Side-chain replacements in an antibody Fv directed at a cupin barrel protein

The target is a Cupin 2 conserved barrel domain-containing protein from the Parcubacteria group, possibly a single domain of it: MESKEQKIEELKQKGYDPVYVWDAEPNEEDPDHTHPFDTHLIILGGEIEIRMENKSIILQSGNVIDILREKVHYGKAGIQGCRYIVAEKH

The starting antibody Fv has the sequence: VH: EVQLQQSGAEIVRSGASVKLSCAASGFTITYTRMHWVKQRPEQGLEWIGWIAPRRGYTAYAPKFQGKATMTADTSSNTAYLQLSRLTSEDTAVYFCNGTSHDSDDELTDYWGQGTTLTVSS VL: DVLMTQTPLSLPVSLGDQASISCRSSQSLDNSHSGHNLEWYLQKPGQSPKLLIYKYPIRASGVPDRFSGSGSGTDFTLKISRVEAEDLGVYYCFQRTYPPHTFGGGTKLEIK

Here is the predicted structure of the unmutated complex.
């Protein structure tokens, strides 16, 4: 079973920089926005809703998602919060 | 080795604004939450809010909405707290607080030394 | 807002006594994916707060094992098995689960 540290190291070797863990608070909301970089998320615990192109998906532990640069997206952590790896490719 | 170095004591007139600083060394504030805490003379601790520089987020306790503005400069690794329309109620020691980002199981908690703000008539 | 109620407000002790400080939250602080985000701090006069317990009940690095935490949900206790002079000061509990994050009112541990 791959540890959090192993996942982070693998992402760095694939050219992601930075790679960090974010521990979102219960119901923490990230209103619609974009980034000038690609983002890879790996959910470690809890859940988070990600909405893009008017479609929503609920992500839970072990789920991953890629958010390409300039893609408008919204996020909301569940009622118990959400812990996830954030990896950026610039 | 990790330090949060806060700016020196301030004496400021009522009605003015002040900007307090908290410079970090030994870790980067960019990927963390930096908290601010108020302590009035001989009173308890009060959470003001946090700023997450990379995420571009802030959260404020309702009491401090409109009173406090938190910003950060990632290039200087420094967090800031601005307080506006100062009154005697703002006379307090202000602490910054941050935590190490890289491990859920090995939390290291860092506090600045505090900045004393005195609001004069 | 989550209210944090500490008791007692003042706890006079003799050195070597066992001490217990209670913190009660107005809402459960249980969190199924990360545990409790409840912390204990000691603040000595003229100093910044020093972390004792985090992600309840994990003891912070460098904190003596005479400090321990028990409880869950809404009720939390900090215990000091044998009070030493360096333990005197004001203890605060602090919850980070629900914004706005809130401190308890403090408990002053002092010599009888």
């Amino acid at each position: 079973m791959e540890s959090k540290e192993q996942k982070i190291e693998e992402l760095k070797q694939k050219g992601y920089d930075p790679v960090y863990v974010w521990d979102a608070e219960p119901n923490e909301e990230d209103p619609d926005h974009t980034h000038p970089f690609d983002t890879h998320l790996i959910i470690l615990g809890g859940e988070i809703e990600i909405r893009m192109e008017n479609k929503s998906i609920i992500l839970q532990s072990g789920n991953v998602i890629d958010i390409l640069r300039e893609k408008v997206h919204y996020g909301k952590a569940g009622i118990q919060g959400c812990r996830y790896i954030v990896a950026e490719k610039h | 080795e990790v330090q949060l170095q806060q700016s020196g004591a301030e004496i400021v007139r009522s009605g003015a604004s002040v900007k307090l600083s908290c410079a970090a060394s030994g870790f980067t504030i960019t990927y963390t939450r930096m908290h601010w805490v108020k302590q009035r003379p001989e009173q308890g601790l009060e959470w003001i809010g946090w700023i997450a520089p990379r995420r571009g987020y802030t959260a404020y306790a309702p009491k401090f909405q409109g009173k406090a503005t938190m910003t950060a400069d990632t290039s200087s690794n420094t967090a800031y707290l601005q307080l506006s329309r100062l009154t005697s109620e703002d006379t307090a020691v202000y602490f910054c607080n941050g935590t190490s980002h890289d491990s859920d199981d090995e939390l290291t908690d860092y506090w600045g030394q505090g900045t004393t703000l005195t609001v004069s008539s | 807002d989550v209210l944090m109620t500490q008791t007692p407000l003042s706890l006079p002790v003799s050195l070597g006594d066992q001490a217990s400080i209670s913190c009660r939250s107005s809402q459960s602080l249980d969190n199924s994916h990360s545990g409790h985000n409840l912390e204990w701090y000691l603040q000595k006069p003229g100093q910044s707060p020093k972390l004792l317990i985090y992600k309840y009940p994990i003891r912070a690095s460098g904190v003596p094992d005479r400090f321990s935490g028990s409880g869950s949900g809404t009720d939390f206790t900090l215990k000091i098995s044998r009070v030493e002079a360096e333990d005197l000061g004001v203890y605060y509990c602090f919850q980070r689960t629900y914004p706005p994050h809130t401190f308890g009112g403090g408990t002053k541990l002092e010599i009888k």

The site centres on target strand residues Pro18 to Ala24 and Cys82 to Val86. It extends across the stretch from Glu25 to Pro31, the turns around Gly45 and Gln80, and a helix carrying Lys4, Glu5 and Ile8. Binder residues are marked HC (heavy chain) or LC (light chain) and numbered sequentially along each chain; unmarked residues belong to the target. All structures and binding effects described here are computed, and none has been measured. Each candidate is built on and compared with the reference, the best design so far.

1. HC Arg54His + LC Pro99Asp + LC His101Phe is predicted to bind far worse than the starting design. HC His54 stays against Tyr20 but exchanges a salt bridge to Glu88 for hydrogen bonds to both residues. Glu25 loses its contact with LC Pro99 and its hydrogen bonds from LC His101 and HC Trp50, although HC Arg33 gains a salt bridge to it. Removing donors and adding an acid near this carboxylate plausibly hurts, but the replacements cannot be judged separately.

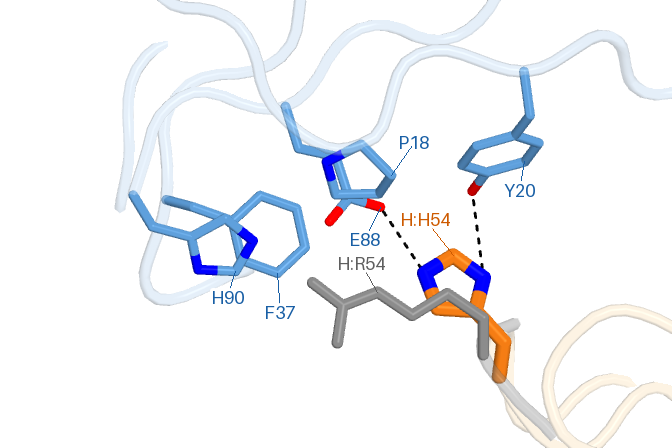
HC Arg54His near target Tyr20 and Glu88, with the old side chain gray, the new one orange and target residues blue. These views use one predicted model apiece and draw its polar contacts as dashes; the text counts only contacts that most of the models share.

2. HC Arg33Lys + HC Arg55Tyr ranks about level with the reference. HC Lys33 preserves the salt bridge to Glu28, the hydrogen bond to the Asp23 backbone and the contact with Trp22, losing only Glu25. HC Tyr55 leaves Tyr20, Trp22 and Tyr84 to bond with His35. Neither arginine seems indispensable, unless the effects cancel.

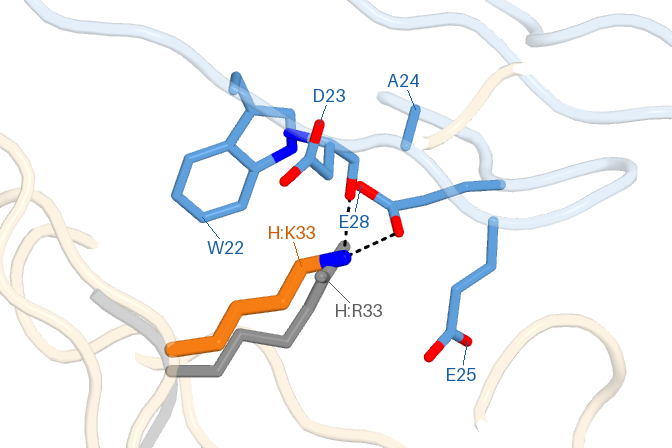
HC Arg33Lys with target Trp22, Asp23, Glu25 and Glu28.

3. With HC Arg55Asn + HC Ser103Leu, predicted binding is better, and this candidate becomes the reference. HC Ser103 only grazed Lys4, whereas the leucine lies against Ile8 and Val21, hydrophobic partners that suit it. HC Asn55 gives up the arginine's hydrogen bonds to Tyr20 and Tyr84 and merely brushes Asp30. Its neighbour HC Arg54 trades the Glu88 salt bridge for a hydrogen bond to Tyr20 and contact with Trp22. Either the nonpolar burial or this rearrangement could contribute.

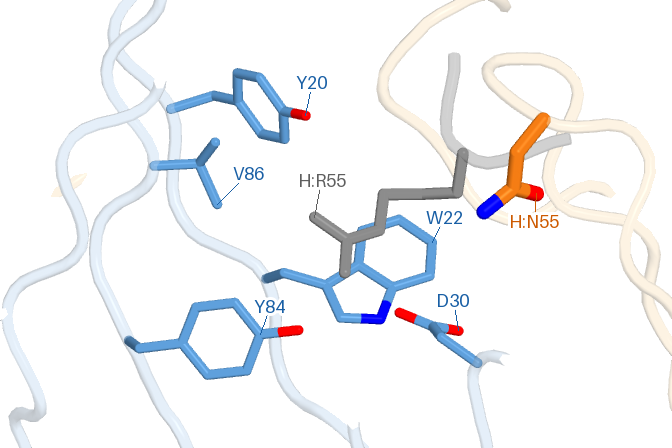
HC Arg55Asn with target Tyr20, Trp22, Asp30 and Tyr84.

4. HC Arg33Lys + HC Arg54Ile + LC Ser32Arg ranks far worse. HC Lys33 behaves as in candidate 2, and LC Arg32, like the serine, hardly reaches Gln80. HC Ile54 cannot donate the hydrogen bond to Tyr20 and loses close contact with both Tyr20 and Trp22, while HC Tyr57 shifts from Asp30 and Pro31 to Glu28. Since the lysine was tolerated earlier, HC position 54 is the likeliest cause.

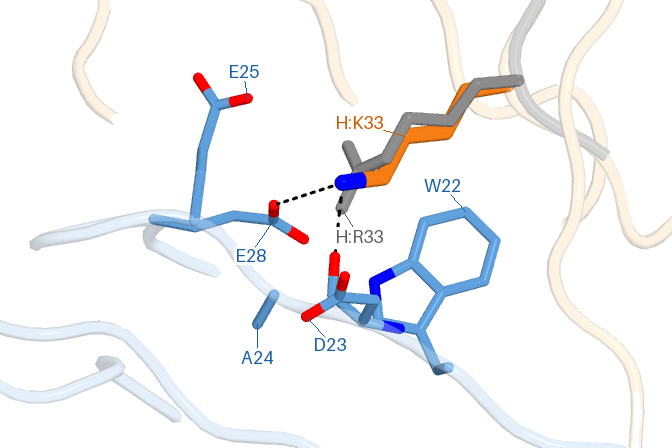
HC Arg33Lys with target Trp22, Asp23 and Glu28.

5. HC Arg54Gln alone is predicted to bind worse. Glutamine retains the hydrogen bond and packing with Tyr20 but no longer reaches Trp22. Arginine's value therefore seems to lie in its length, which spans both rings, and perhaps in its positive charge beside aromatic and acidic residues.

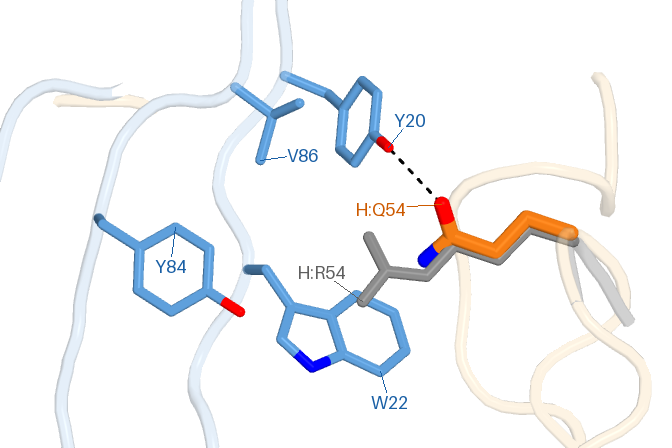
HC Arg54Gln with target Tyr20 and Trp22.

6. For HC Asn55Arg + LC Pro99Glu, the ranking is far worse. The restored HC Arg55 meets Trp22, hydrogen-bonds to Tyr84 and pairs with Asp30, but HC Arg54 loses its bond to Tyr20. LC Glu99 puts a negative charge beside Glu25, where proline offered a neutral surface, and HC Trp50 loses its packing against Glu25 and Glu28. Repulsion is a reasonable inference, echoing candidate 1, although the reversal at HC position 55 may share the cost.

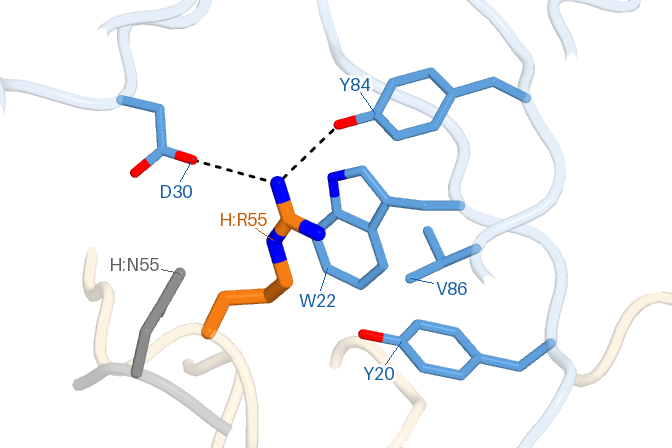
HC Asn55Arg with target Trp22, Asp30 and Tyr84.

7. HC Tyr31Thr ranks worse than the reference. Threonine still touches Pro18 and Tyr20, but a small side chain presumably covers these rings less fully than an aromatic one. HC Arg54 also exchanges its Tyr20 hydrogen bond for a salt bridge with Asp30.

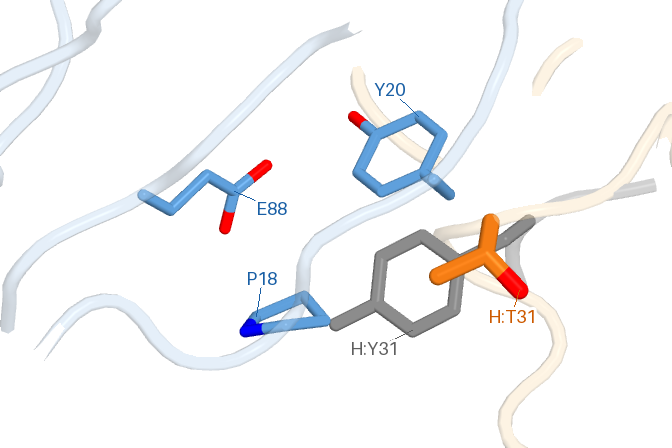
HC Tyr31Thr with target Pro18 and Tyr20.

8. The model predicts worse binding for HC Trp50His + HC Arg54Trp + HC Tyr57Asn. HC His50 keeps the hydrogen bond to Glu25 but loses Glu28. HC Trp54 contacts Trp22 without Tyr20, the converse of the glutamine in candidate 5. HC Asn57 bonds to the Glu29 backbone in place of the tyrosine's packing against Asp30 and Pro31. Each position surrenders a contact, so the loss may be distributed.

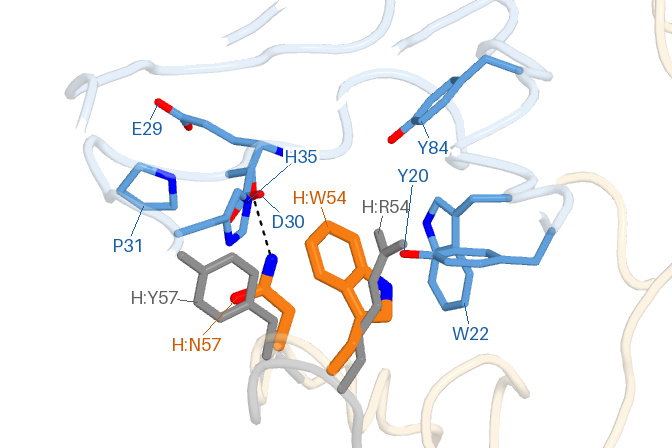
HC Arg54Trp + HC Tyr57Asn with target Tyr20, Trp22, Glu29, Asp30 and Pro31.

9. HC Asp102Thr is predicted to bind better and is carried forward. The aspartate had no persistent partner, and the threonine only skims Val21. The gains appear in its neighbours: HC His101 now meets Val21, and HC Leu103 reaches Val19 and Tyr20. Removing an unpaired charge may let this CDR-H3 loop settle closer to the nonpolar strand.

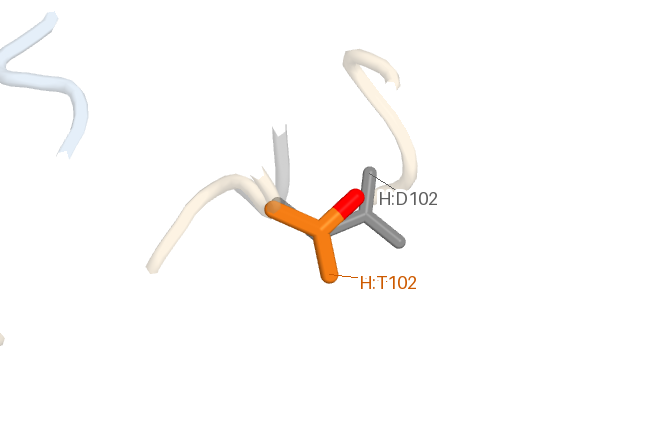
HC Asp102Thr, with no target residue near enough to be drawn.

10. HC Asp105Val + LC Ser32Gly ranks worse. The aspartate formed a salt bridge with Arg83 and the serine hydrogen-bonded to Gln80; neither substitute holds a lasting contact. HC Leu103 also loses Lys4 and Ile8, and LC Asn31 its bond to the Gln80 backbone. A new bond from LC Tyr98 to Gln80 apparently does not compensate for the lost polar anchors.

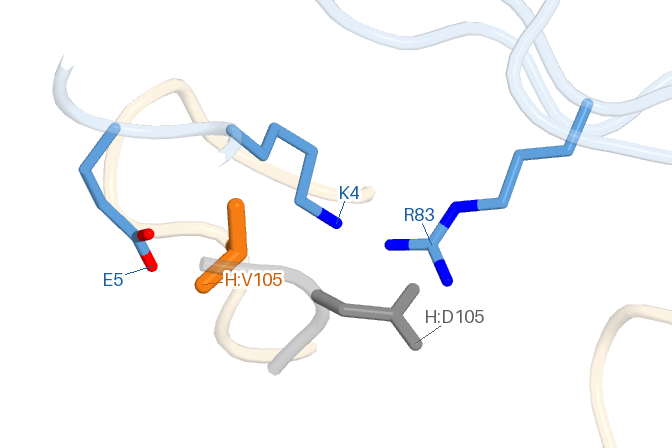
HC Asp105Val with target Lys4, Glu5 and Arg83.

11. HC His101Tyr + LC Asn31Arg + LC His33Trp ranks better, giving a new reference. HC Tyr101 keeps Val21 and Asp23 and adds packing and a hydrogen bond with Arg83. LC Trp33 retains the histidine's bond to the Gln80 backbone and its cover of Gly45, Gly46, Gln80 and Gly81, and extends to Cys82 and Arg83. Glycines leave the backbone exposed, which suits a broad, flat ring. LC Arg31 rests against Gln80 but loses the asparagine's backbone bond and brings positive charge near Arg83. The larger aromatics probably drive the gain, though none of the three is tested alone.

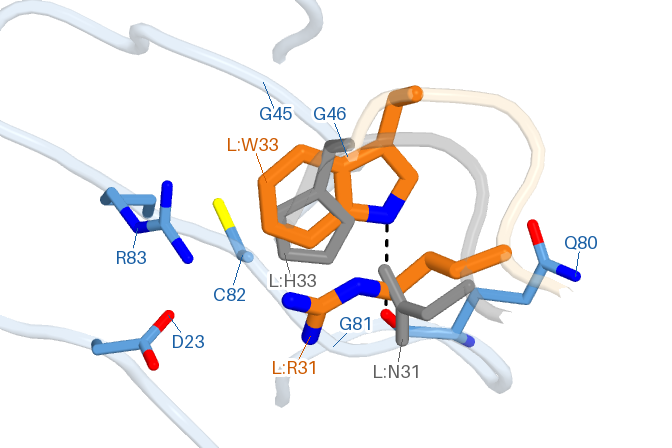
LC His33Trp + LC Asn31Arg with target Gly45, Gly46, Gln80, Gly81, Cys82 and Arg83.

12. LC Pro99Ala leaves predicted binding essentially unchanged, and the proline stays. Its contact with Glu25 disappears, while LC Arg31 gains a salt bridge to Asp23 and a bond to the Gln80 backbone. This tolerance suggests that any harm from this position in candidates 1 and 6 comes from the acid rather than the missing proline.

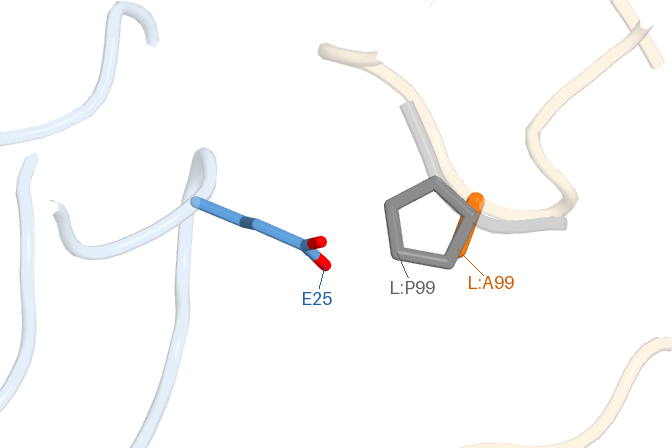
LC Pro99Ala with target Glu25.

13. LC Arg96Lys ranks on a par with the reference and is not retained. The arginine only just reaches Glu25 and the lysine has no regular partner, so this exchange conserves charge at a peripheral position.

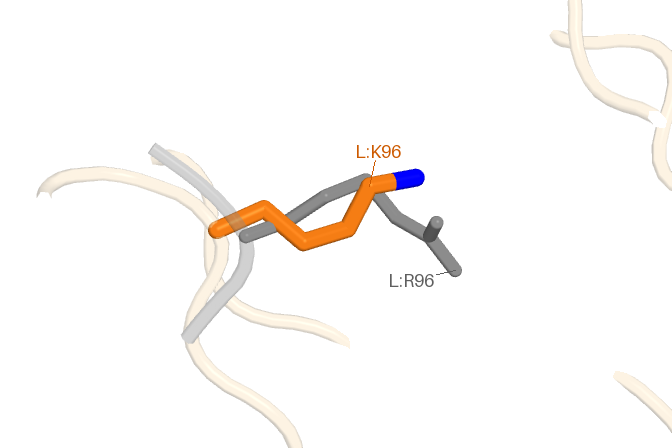
LC Arg96Lys, with no target residue close enough to appear.

14. HC Thr30Ile + LC Ser34Asp makes no appreciable difference to predicted binding, so the reference stands. HC position 30 stays clear of the target. LC Asp34 turns a glancing contact with Arg83 into a salt bridge, while HC Arg54 loses its packing against Tyr20. The new ion pair may add little because Arg83 already has HC Asp105 as a partner.

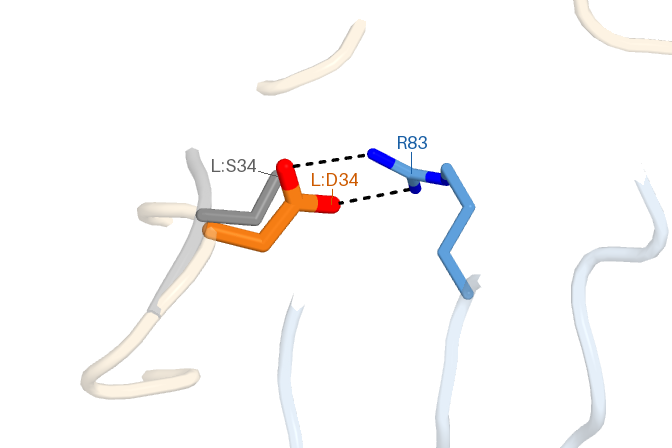
LC Ser34Asp with target Arg83.

15. HC Arg54Pro + HC Tyr101Trp + HC Thr102Ser is predicted to bind far worse. HC Pro54 abandons both Tyr20 and Trp22 and may distort CDR-H2, where HC Tyr57 loses its bond to Asp30. HC Trp101 retains the tyrosine's packing but hydrogen-bonds to Asp23 instead of Arg83, and HC Ser102 skims Val21 as threonine did. The proline is the likeliest cause, consistent with the other replacements of HC Arg54.

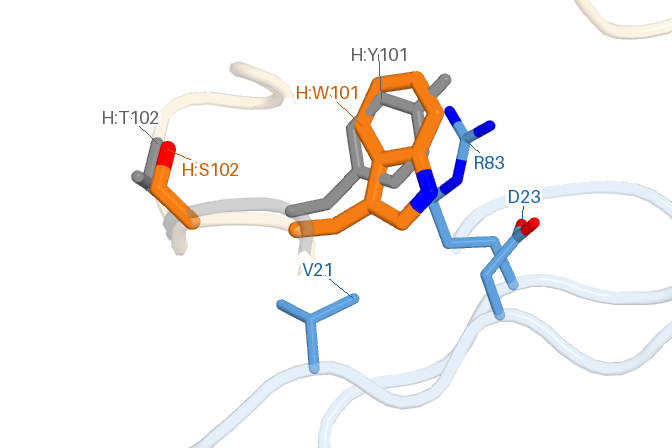
HC Tyr101Trp + HC Thr102Ser with target Val21, Asp23 and Arg83.

The best design overall is candidate 11, which carries HC Arg55Asn + HC His101Tyr + HC Asp102Thr + HC Ser103Leu + LC Asn31Arg + LC His33Trp. It is predicted to bind far better than the starting design, with a confidently modelled interface.

Its sequence is: VH: EVQLQQSGAEIVRSGASVKLSCAASGFTITYTRMHWVKQRPEQGLEWIGWIAPRNGYTAYAPKFQGKATMTADTSSNTAYLQLSRLTSEDTAVYFCNGTSYTLDDELTDYWGQGTTLTVSS VL: DVLMTQTPLSLPVSLGDQASISCRSSQSLDRSWSGHNLEWYLQKPGQSPKLLIYKYPIRASGVPDRFSGSGSGTDFTLKISRVEAEDLGVYYCFQRTYPPHTFGGGTKLEIK

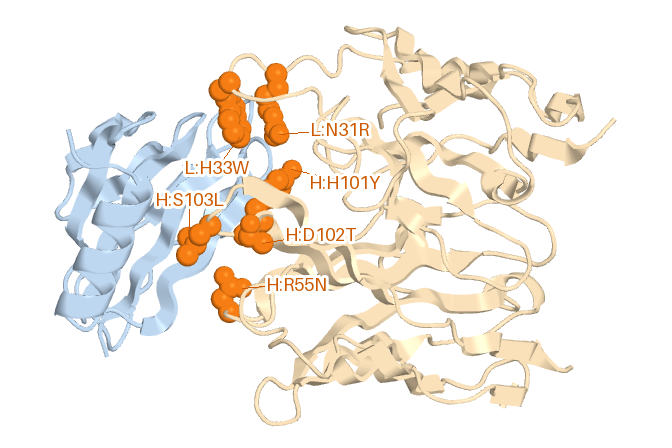
The final complex, with the target pale blue, the binder pale orange and side chains that differ from the start as orange spheres.

The predictions favor a binder that covers the target's nonpolar strand surface and meets the surrounding charges with complementary groups. The clearest evidence comes from single replacements: arginine at HC 54 to span Tyr20 and Trp22, tyrosine at HC 31 over Pro18 and Tyr20, and neutral threonine rather than aspartate at HC 102. Combined replacements support leucine at HC 103 against Ile8, Val19 and Ile85, tyrosine at HC 101 between Val21 and Arg83, and tryptophan at LC 33 over the glycine-rich turns. They also argue for keeping a positive residue at HC 33 for Glu28, HC Asp105 for Arg83, LC Ser32 for Gln80, HC Tyr57 over Asp30 and Pro31, and the donors HC Trp50 and LC His101 for Glu25. The predictions weigh against replacing HC Arg54, shrinking the contacting aromatics, or placing an acid at LC 99 beside Glu25.